# Side-chain swaps in a nanobody designed against a bacterial anti-sigma factor antagonist

Target, the anti-sigma factor antagonist: MEIASEKEKDWVVVSVTGRIDAVTAPEFEKALAEQVARGEKNFLLNFIGLDYISSAGLRSILATAQKLKPGGGKMIFSGLRGTVRDIFQISGFATMFKIFDTREDALK

Starting nanobody (numbered sequentially): QVQLQESGGGLVQAGGSLRLSCAASGNTDSILRMGWYRQAPGKEREFVAAILLFDMTRYADSVKGRFTISRDNAKNTVYLQMNSLKPEDTAVYYCASNRGKYWGQGTQVTVSS

Predicted structure:
């Protein structure tokens, strides 16, 4: 699993390549938590390179989103494809967050 | 590879209550939702209830207000509390993961009038 973070406008764009599973979810959550600790409030999770996400990975996303709520922060997604798109649907996660086809659409 | 084991079925009088359990084992990290379905003799299997990730719940209209689905994540177990049971609730109840990717063997619920 590879994670890259970059600032674009008022958003931190977190791009994940590979798989977020029970083994890698702690590293993923830690990377998000470090951005929250730096004061970042608006997160775009760019999943164009993501092949799989487990229930542990989805819990890490929700935990981070909960941390953002008190400060009015936002979490949005782009690039959900194939299995990851289905996982968001089956879990009910697709009803909880704004999801965009592309990073460009998400950032306007 | 997920294994599902139901328990808690039995015979109960109309108006009574039962609590079904479904214990999940194997690759439980792949489980994104758990649900209950039922099949009465001579009928098609029908949806009863589901619990999604983060405790979002769904119910068939025929059971709303009478049945409650819940989860104990520490035990990888989902429960179906069935109250105000009717003879029409008589069926084999099946636990399923991810809209039926994996099924349990079923547990019989019989509601006598």
């Amino acid at each position: 699993m590879e994670i890259a973070s970059e600032k674009e406008k008022d958003w931190v764009v977190v791009s994940v390549t590979g798989r977020i599973d029970a083994v890698t979810a702690p590293e993923f959550e830690k990377a998000l938590a470090e951005q929250v600790a730096r004061g970042e409030k608006n997160f775009l999770l760019n999943f164009i390179g993501l092949d799989y996400i487990s229930s542990a990975g989805l819990r890490s996303i929700l935990a981070t989103a909960q941390k953002l709520k008190p400060g009015g922060g936002k979490m949005i997604f782009s690039g959900l494809r194939g299995t990851v798109r289905d996982i968001f649907q089956i879990s009910g996660f697709a009803t909880m967050f704004k999801i965009f086809d592309t990073r460009e659409d998400a950032l306007k | 590879q997920v294994q599902l084991q139901e328990s808690g079925g039995g015979l109960v009088q109309a108006g009574g209550s039962l609590r079904l359990s479904c214990a999940a084992s194997g690759n439980t990290d792949s489980i994104l939702r758990m649900g209950w379905y039922r099949q009465a003799p001579g009928k098609e299997r029908e949806f009863v209830a589901a619990i999604l990730l983060f405790d979002m719940t769904r119910y068939a209209d025929s059971v709303k207000g009478r049945f409650t689905i819940s989860r104990d994540n520490a035990k990888n177990t989902v429960y179906l509390q069935m109250n105000s049971l009717k003879p029409e609730d008589t069926a084999v109840y099946y636990c399923a993961s991810n809209r039926g990717k994996y099924w349990g063997q079923g547990t019989q619920v019989t509601v006598s009038s």

All structures and binding effects described here were predicted by computation, not measured.

## 1. L52I and R99I

The binder's Leu52, in CDR2, rested against target Ser91, while its Arg99, in CDR3, grazed target Gln89. With both swapped for isoleucine, predicted affinity was far lower than for the starting design. No reliable binding pose emerged, and the two effects could not be separated.

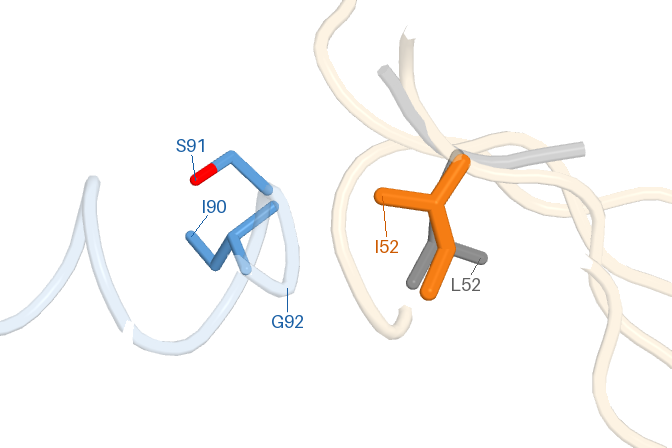
L52I beside target Ile90, Ser91 and Gly92, with the old side chain gray, the new one orange and target residues blue. In every panel, a dashed line is a polar contact in that particular model; the text goes by what most predictions agree on, which may be fewer bonds.

## 2. L52G

This swap removed the binder's Leu52 side chain, which lay against target Ser91. The modelled hold became much looser. The variant had no dependable pose, suggesting that the leucine helped to seat CDR2.

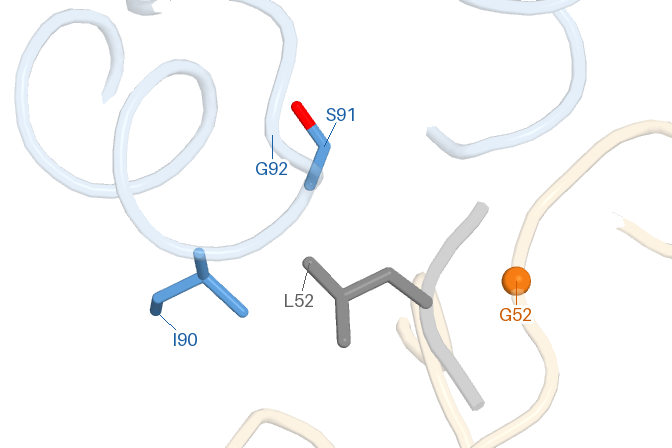
L52G with target Ile90, Ser91 and Gly92.

## 3. R33E

The binder's Arg33, in CDR1, packed against target Ile90. Reversing its charge was predicted to help binding, and R33E was carried forward. Glu33 only brushed Ile90, but the binder's Arg99 now packed there and its Leu53 reached target Ser55. The shorter side chain may have let the surrounding loops settle more favorably.

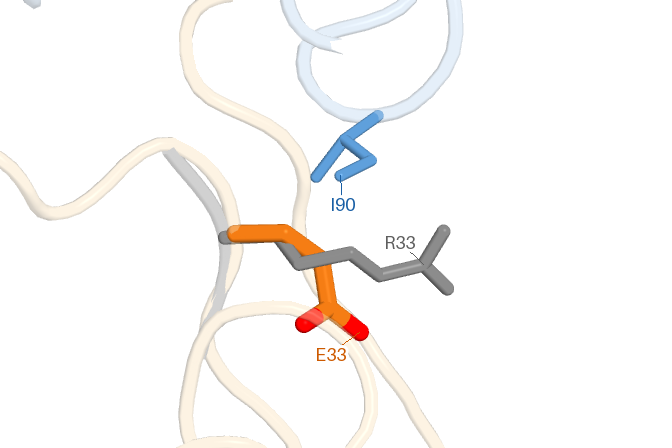
R33E with target Ile90.

## 4. N98Y

The binder's Asn98, in CDR3, made only glancing contact with target Ile90. The tyrosine variant was scored against the running best, and its predicted binding was much worse. It could not be placed confidently on the target, perhaps because there was too little room for the ring.

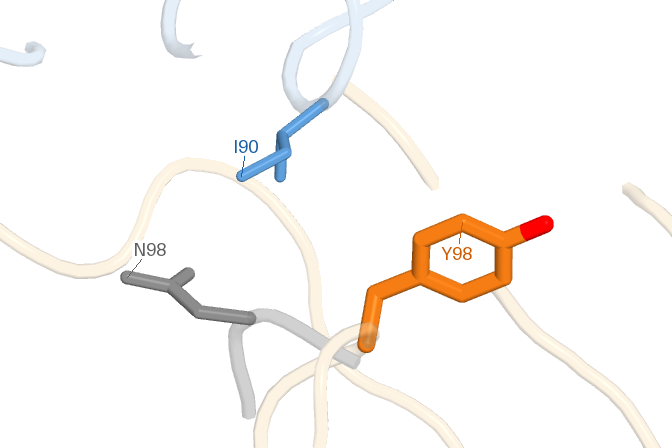
N98Y, laid onto the earlier design's pose, with target Ile90.

## 5. L53F

The binder's Leu53, in CDR2, lay against Ser55 and Leu58 in a target helix. With phenylalanine there, computed affinity was lower than for the running best. Phe53 kept both contacts, added target Arg59, Leu62, Ser91 and Phe93, and formed a backbone hydrogen bond with Ser91. However, the binder's Phe54 lost target Leu58 and Leu62 while gaining Gly92, so the new ring probably competed with its neighbor for one hydrophobic patch.

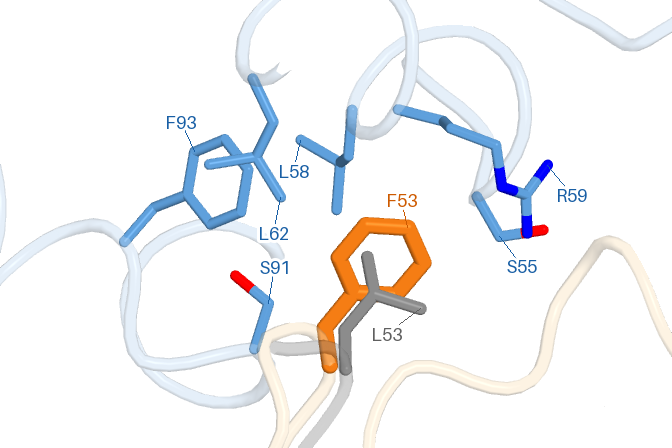
L53F with target Ser55, Leu58, Arg59, Leu62, Ser91 and Phe93.

## 6. L53H

Histidine replaced the same leucine, which touched target Ser55 and Leu58. The predicted hold was looser. His53 hydrogen-bonded to Ser55 and packed against target Ser91 and Phe93, but the binder's Asp29 lost a hydrogen bond to Ser55, and neither His53 nor Phe54 packed against Leu58. The polar ring apparently took over an existing partner while leaving nonpolar surface less well covered.

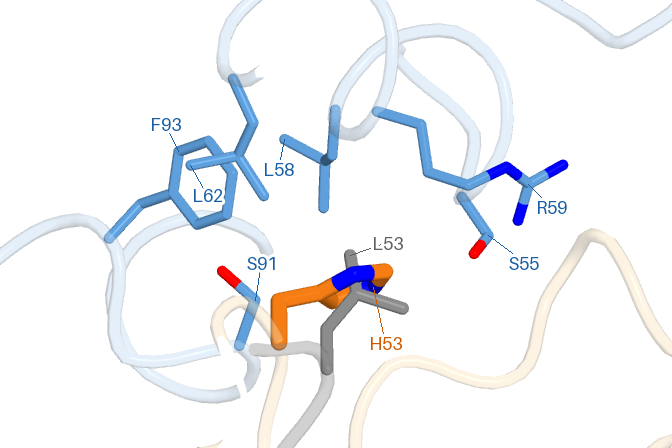
L53H with target Ser55, Leu58, Arg59, Leu62, Ser91 and Phe93.

## 7. I31E and L52F

The binder's Ile31, in CDR1, skimmed target Ser55, and its Leu52 met target Ser91. Together, these swaps were predicted to hurt binding badly. No credible pose was found; the new charge, the bulkier ring or both could have been responsible.

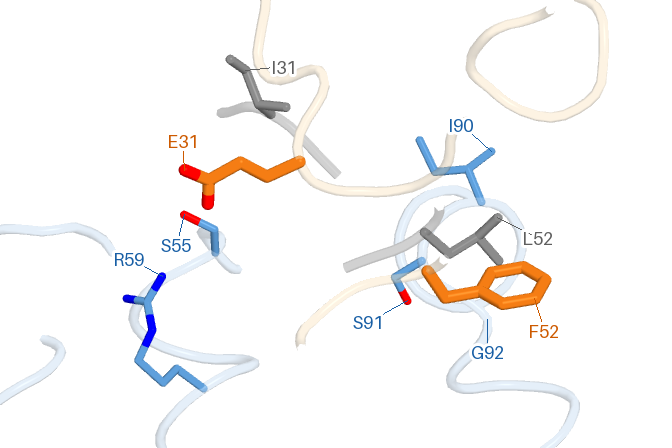
L52F and I31E with target Ser55, Arg59, Ile90, Ser91 and Gly92.

## 8. L32M and D55G

The binder's Leu32, in CDR1, packed against target Ile87, Ile90 and Ser91, whereas its Asp55, in CDR2, had no stable target contact. Predicted binding was judged better, and both swaps joined R33E in the running best.

Met32 retained the leucine's partners and also reached target Ser54 and Ser55, as might suit a longer, more flexible side chain. Gly55 made no lasting contact but may have eased the turn in CDR2. Neither swap was tested alone, so the gain belonged to the pair.

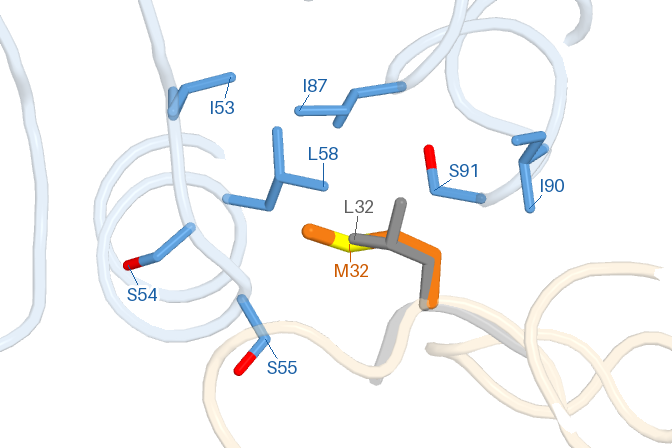
L32M with target Ile53, Ser54, Ser55, Leu58, Ile87, Ile90 and Ser91.

## 9. M32S and L53W

The binder's Met32 spanned target Ser54, Ser55, Ile87, Ile90 and Ser91, while its Leu53 touched target Ser55, Leu58 and Ser91. The double variant's predicted affinity was far below the running best's. Its pose was uncertain. Serine may have left a gap, or tryptophan may have crowded the site.

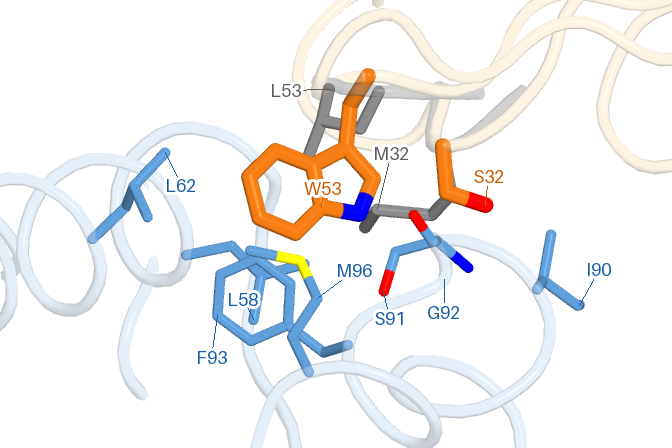
M32S and L53W, laid onto the earlier design's pose, with target Leu58, Leu62, Ile90, Ser91, Gly92, Phe93 and Met96.

## 10. M32P and F54Y

This round changed the binder's Met32, which bridged the target's Ser54 and Ile90 regions, and its Phe54, which lay against target Leu58, Arg59, Leu62 and Phe93. The modelled hold was much looser, and no trustworthy pose remained. Proline could have distorted CDR1, and the tyrosine hydroxyl could have suited the largely nonpolar patch poorly.

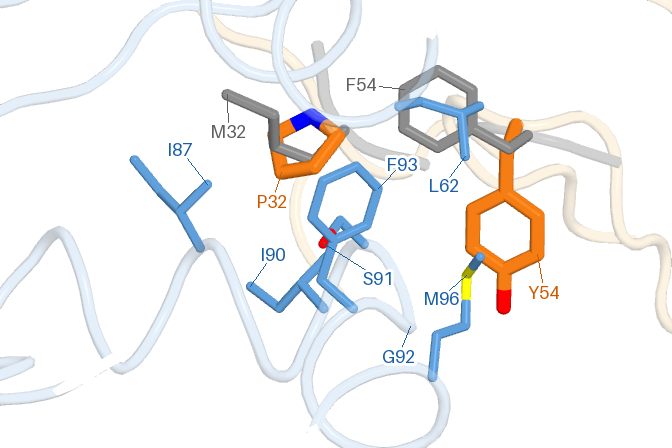
F54Y and M32P with target Leu62, Ile87, Ile90, Ser91, Gly92, Phe93 and Met96.

## 11. S30Y and I31F

In CDR1, the binder's Ser30 and Ile31 lightly touched target Tyr52 and Ser55, respectively. The two aromatic swaps were predicted to hurt binding greatly.

Neither ring found a steady partner, although the binder's Met32 gained target Leu58. The binder's Asp29 lost hydrogen bonds to target Ser54 and the Ala22 backbone, as well as its backbone-to-backbone bond with Ser55. It formed others with target Tyr52 and the Ser55 backbone. The pair probably shifted CDR1 into a poorer bonding arrangement.

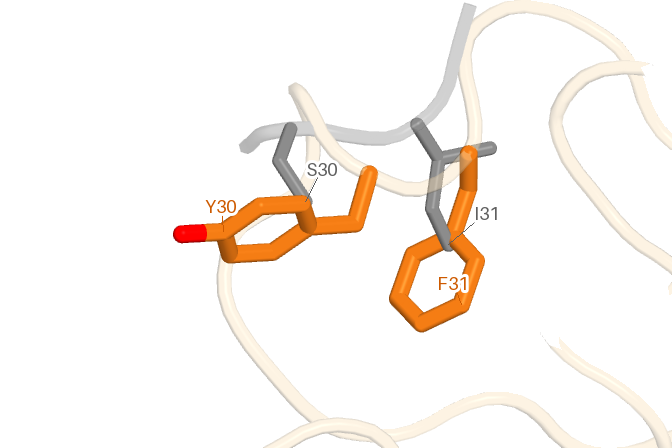
S30Y and I31F, with the old binder laid onto the new pose and no target residue near enough to draw.

## 12. L53T

Threonine replaced the binder's Leu53, which contacted target Ser55, Leu58 and Ser91. Computed binding was judged much worse. Thr53 merely grazed Ser55, and the binder's Met32 picked up Leu58. The short, polar side chain evidently could not fill the space that leucine had occupied.

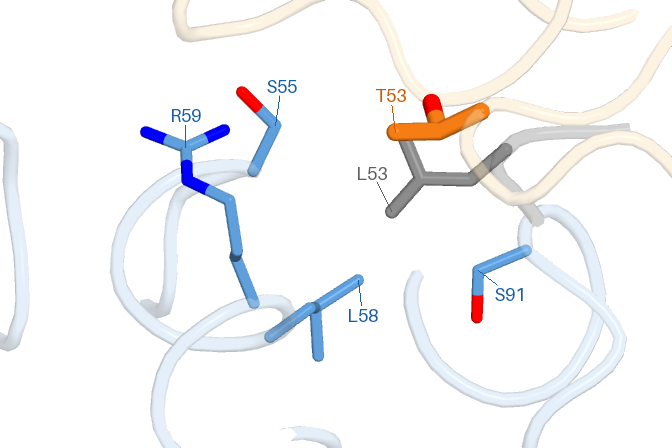
L53T with target Ser55, Leu58, Arg59 and Ser91.

## 13. R99E

The binder's Arg99 rested on target Ile90. With glutamate there, predicted affinity was similar, and the running best kept arginine. Glu99 also packed against Ile90, suggesting that this contact relied on the side chain's carbon stem rather than its charge.

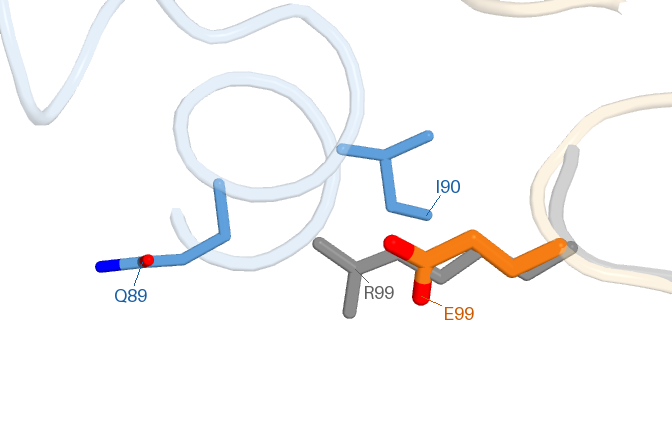
R99E with target Gln89 and Ile90.

## 14. L52G

The binder's Leu52, still against target Ser91, was again swapped for glycine, now alongside the three retained swaps. The predicted hold was looser. Gly52 made no steady contact, and the binder's Leu53 also lost Ser91, although its Met32 gained target Leu58. Leu52 therefore seemed to support its neighbor as well as touching the target.

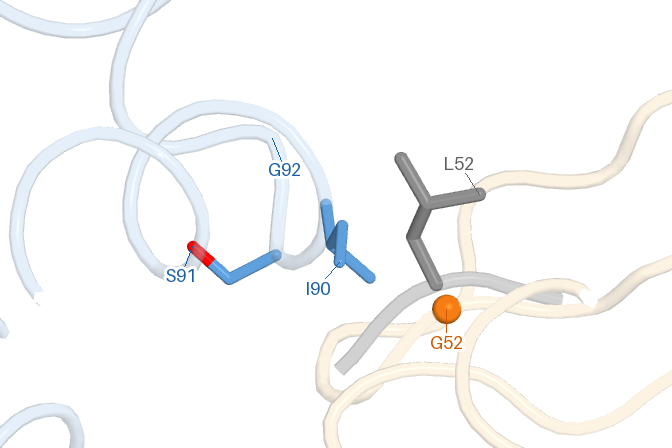
L52G with target Ile90, Ser91 and Gly92.

## 15. L52I

Isoleucine alone replaced the binder's Leu52 at its contact with target Ser91. The swap was predicted to hurt binding. Ile52 kept that contact, but the binder's Leu53 again lost its own with Ser91. Because isoleucine matches leucine in size but branches nearer the backbone, side-chain shape probably mattered here.

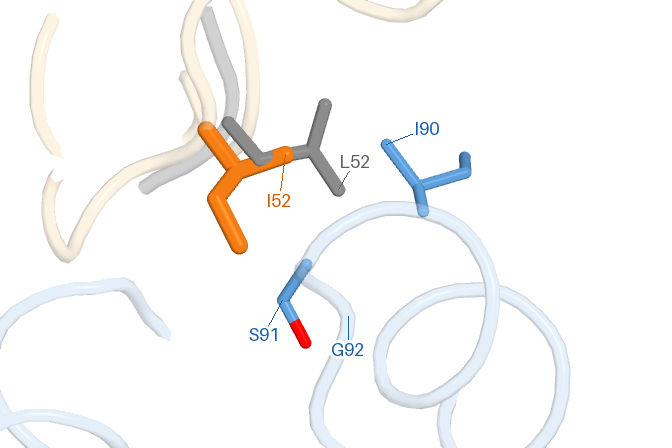
L52I with target Ile90, Ser91 and Gly92.

## 16. D29E and L53G

The binder's Asp29, in CDR1, hydrogen-bonded to target Ser54 and Ser55 and to the backbones of Ala22 and Ala56. Its Leu53 packed against target Ser55, Leu58 and Ser91. The variant's predicted binding was judged far worse, and no convincing pose was obtained. Glutamate may have overreached the hydrogen-bond network, but given the effect of L53T, removing the leucine might alone have sufficed.

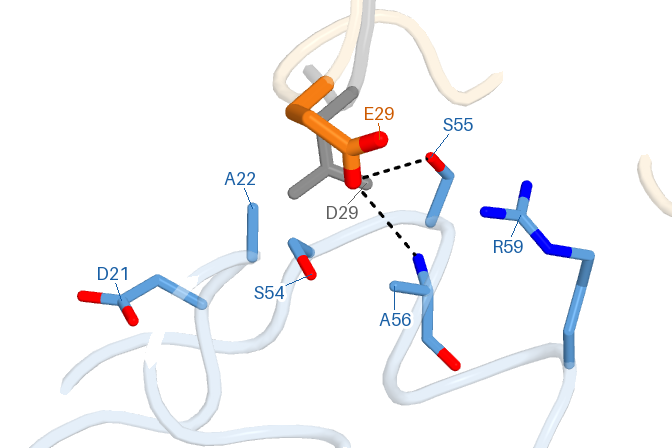
D29E with target Asp21, Ala22, Ser54, Ser55, Ala56 and Arg59.

## What the predictions favor

The best design overall came from round 8 and carried L32M, R33E and D55G. It was predicted to bind better than the start, with moderate confidence in its interface.

Final nanobody: QVQLQESGGGLVQAGGSLRLSCAASGNTDSIMEMGWYRQAPGKEREFVAAILLFGMTRYADSVKGRFTISRDNAKNTVYLQMNSLKPEDTAVYYCASNRGKYWGQGTQVTVSS

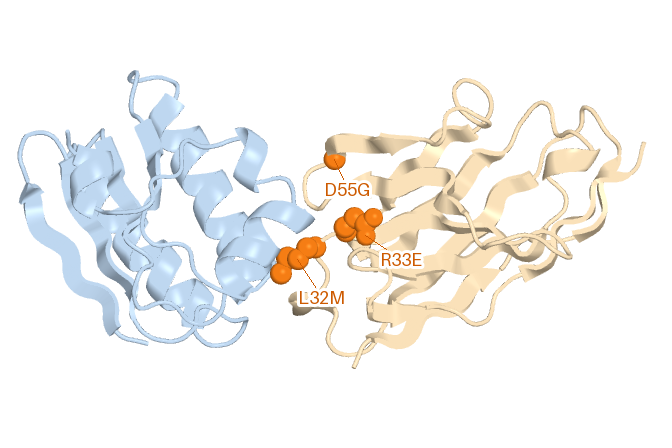
The final complex, with the target pale blue, the binder pale orange and side chains that differ from the start as orange spheres.

The predictions favored a polar anchor beside closely fitted hydrophobic side chains. The binder's Asp29 supplied the anchor at the start of the target's Ser55 helix, a natural site for a short acidic residue. Its Met32 reached across to target Ile87, Ile90 and Ser91, and its Phe54 covered target Leu58, Arg59, Leu62 and Phe93. None of these three positions was varied alone, so their preferences remained tentative.

The clearest preference was for leucine at binder positions 52 and 53, against target Ser91 and Leu58. Near target Ile90, glutamate was favored over arginine at binder position 33, while either served at 99. The predictions argued against glycine or isoleucine at 52, rings or threonine at 53, tyrosine at 98, and paired aromatics at 30 and 31. Added contacts did not pay when neighboring residues lost important ones.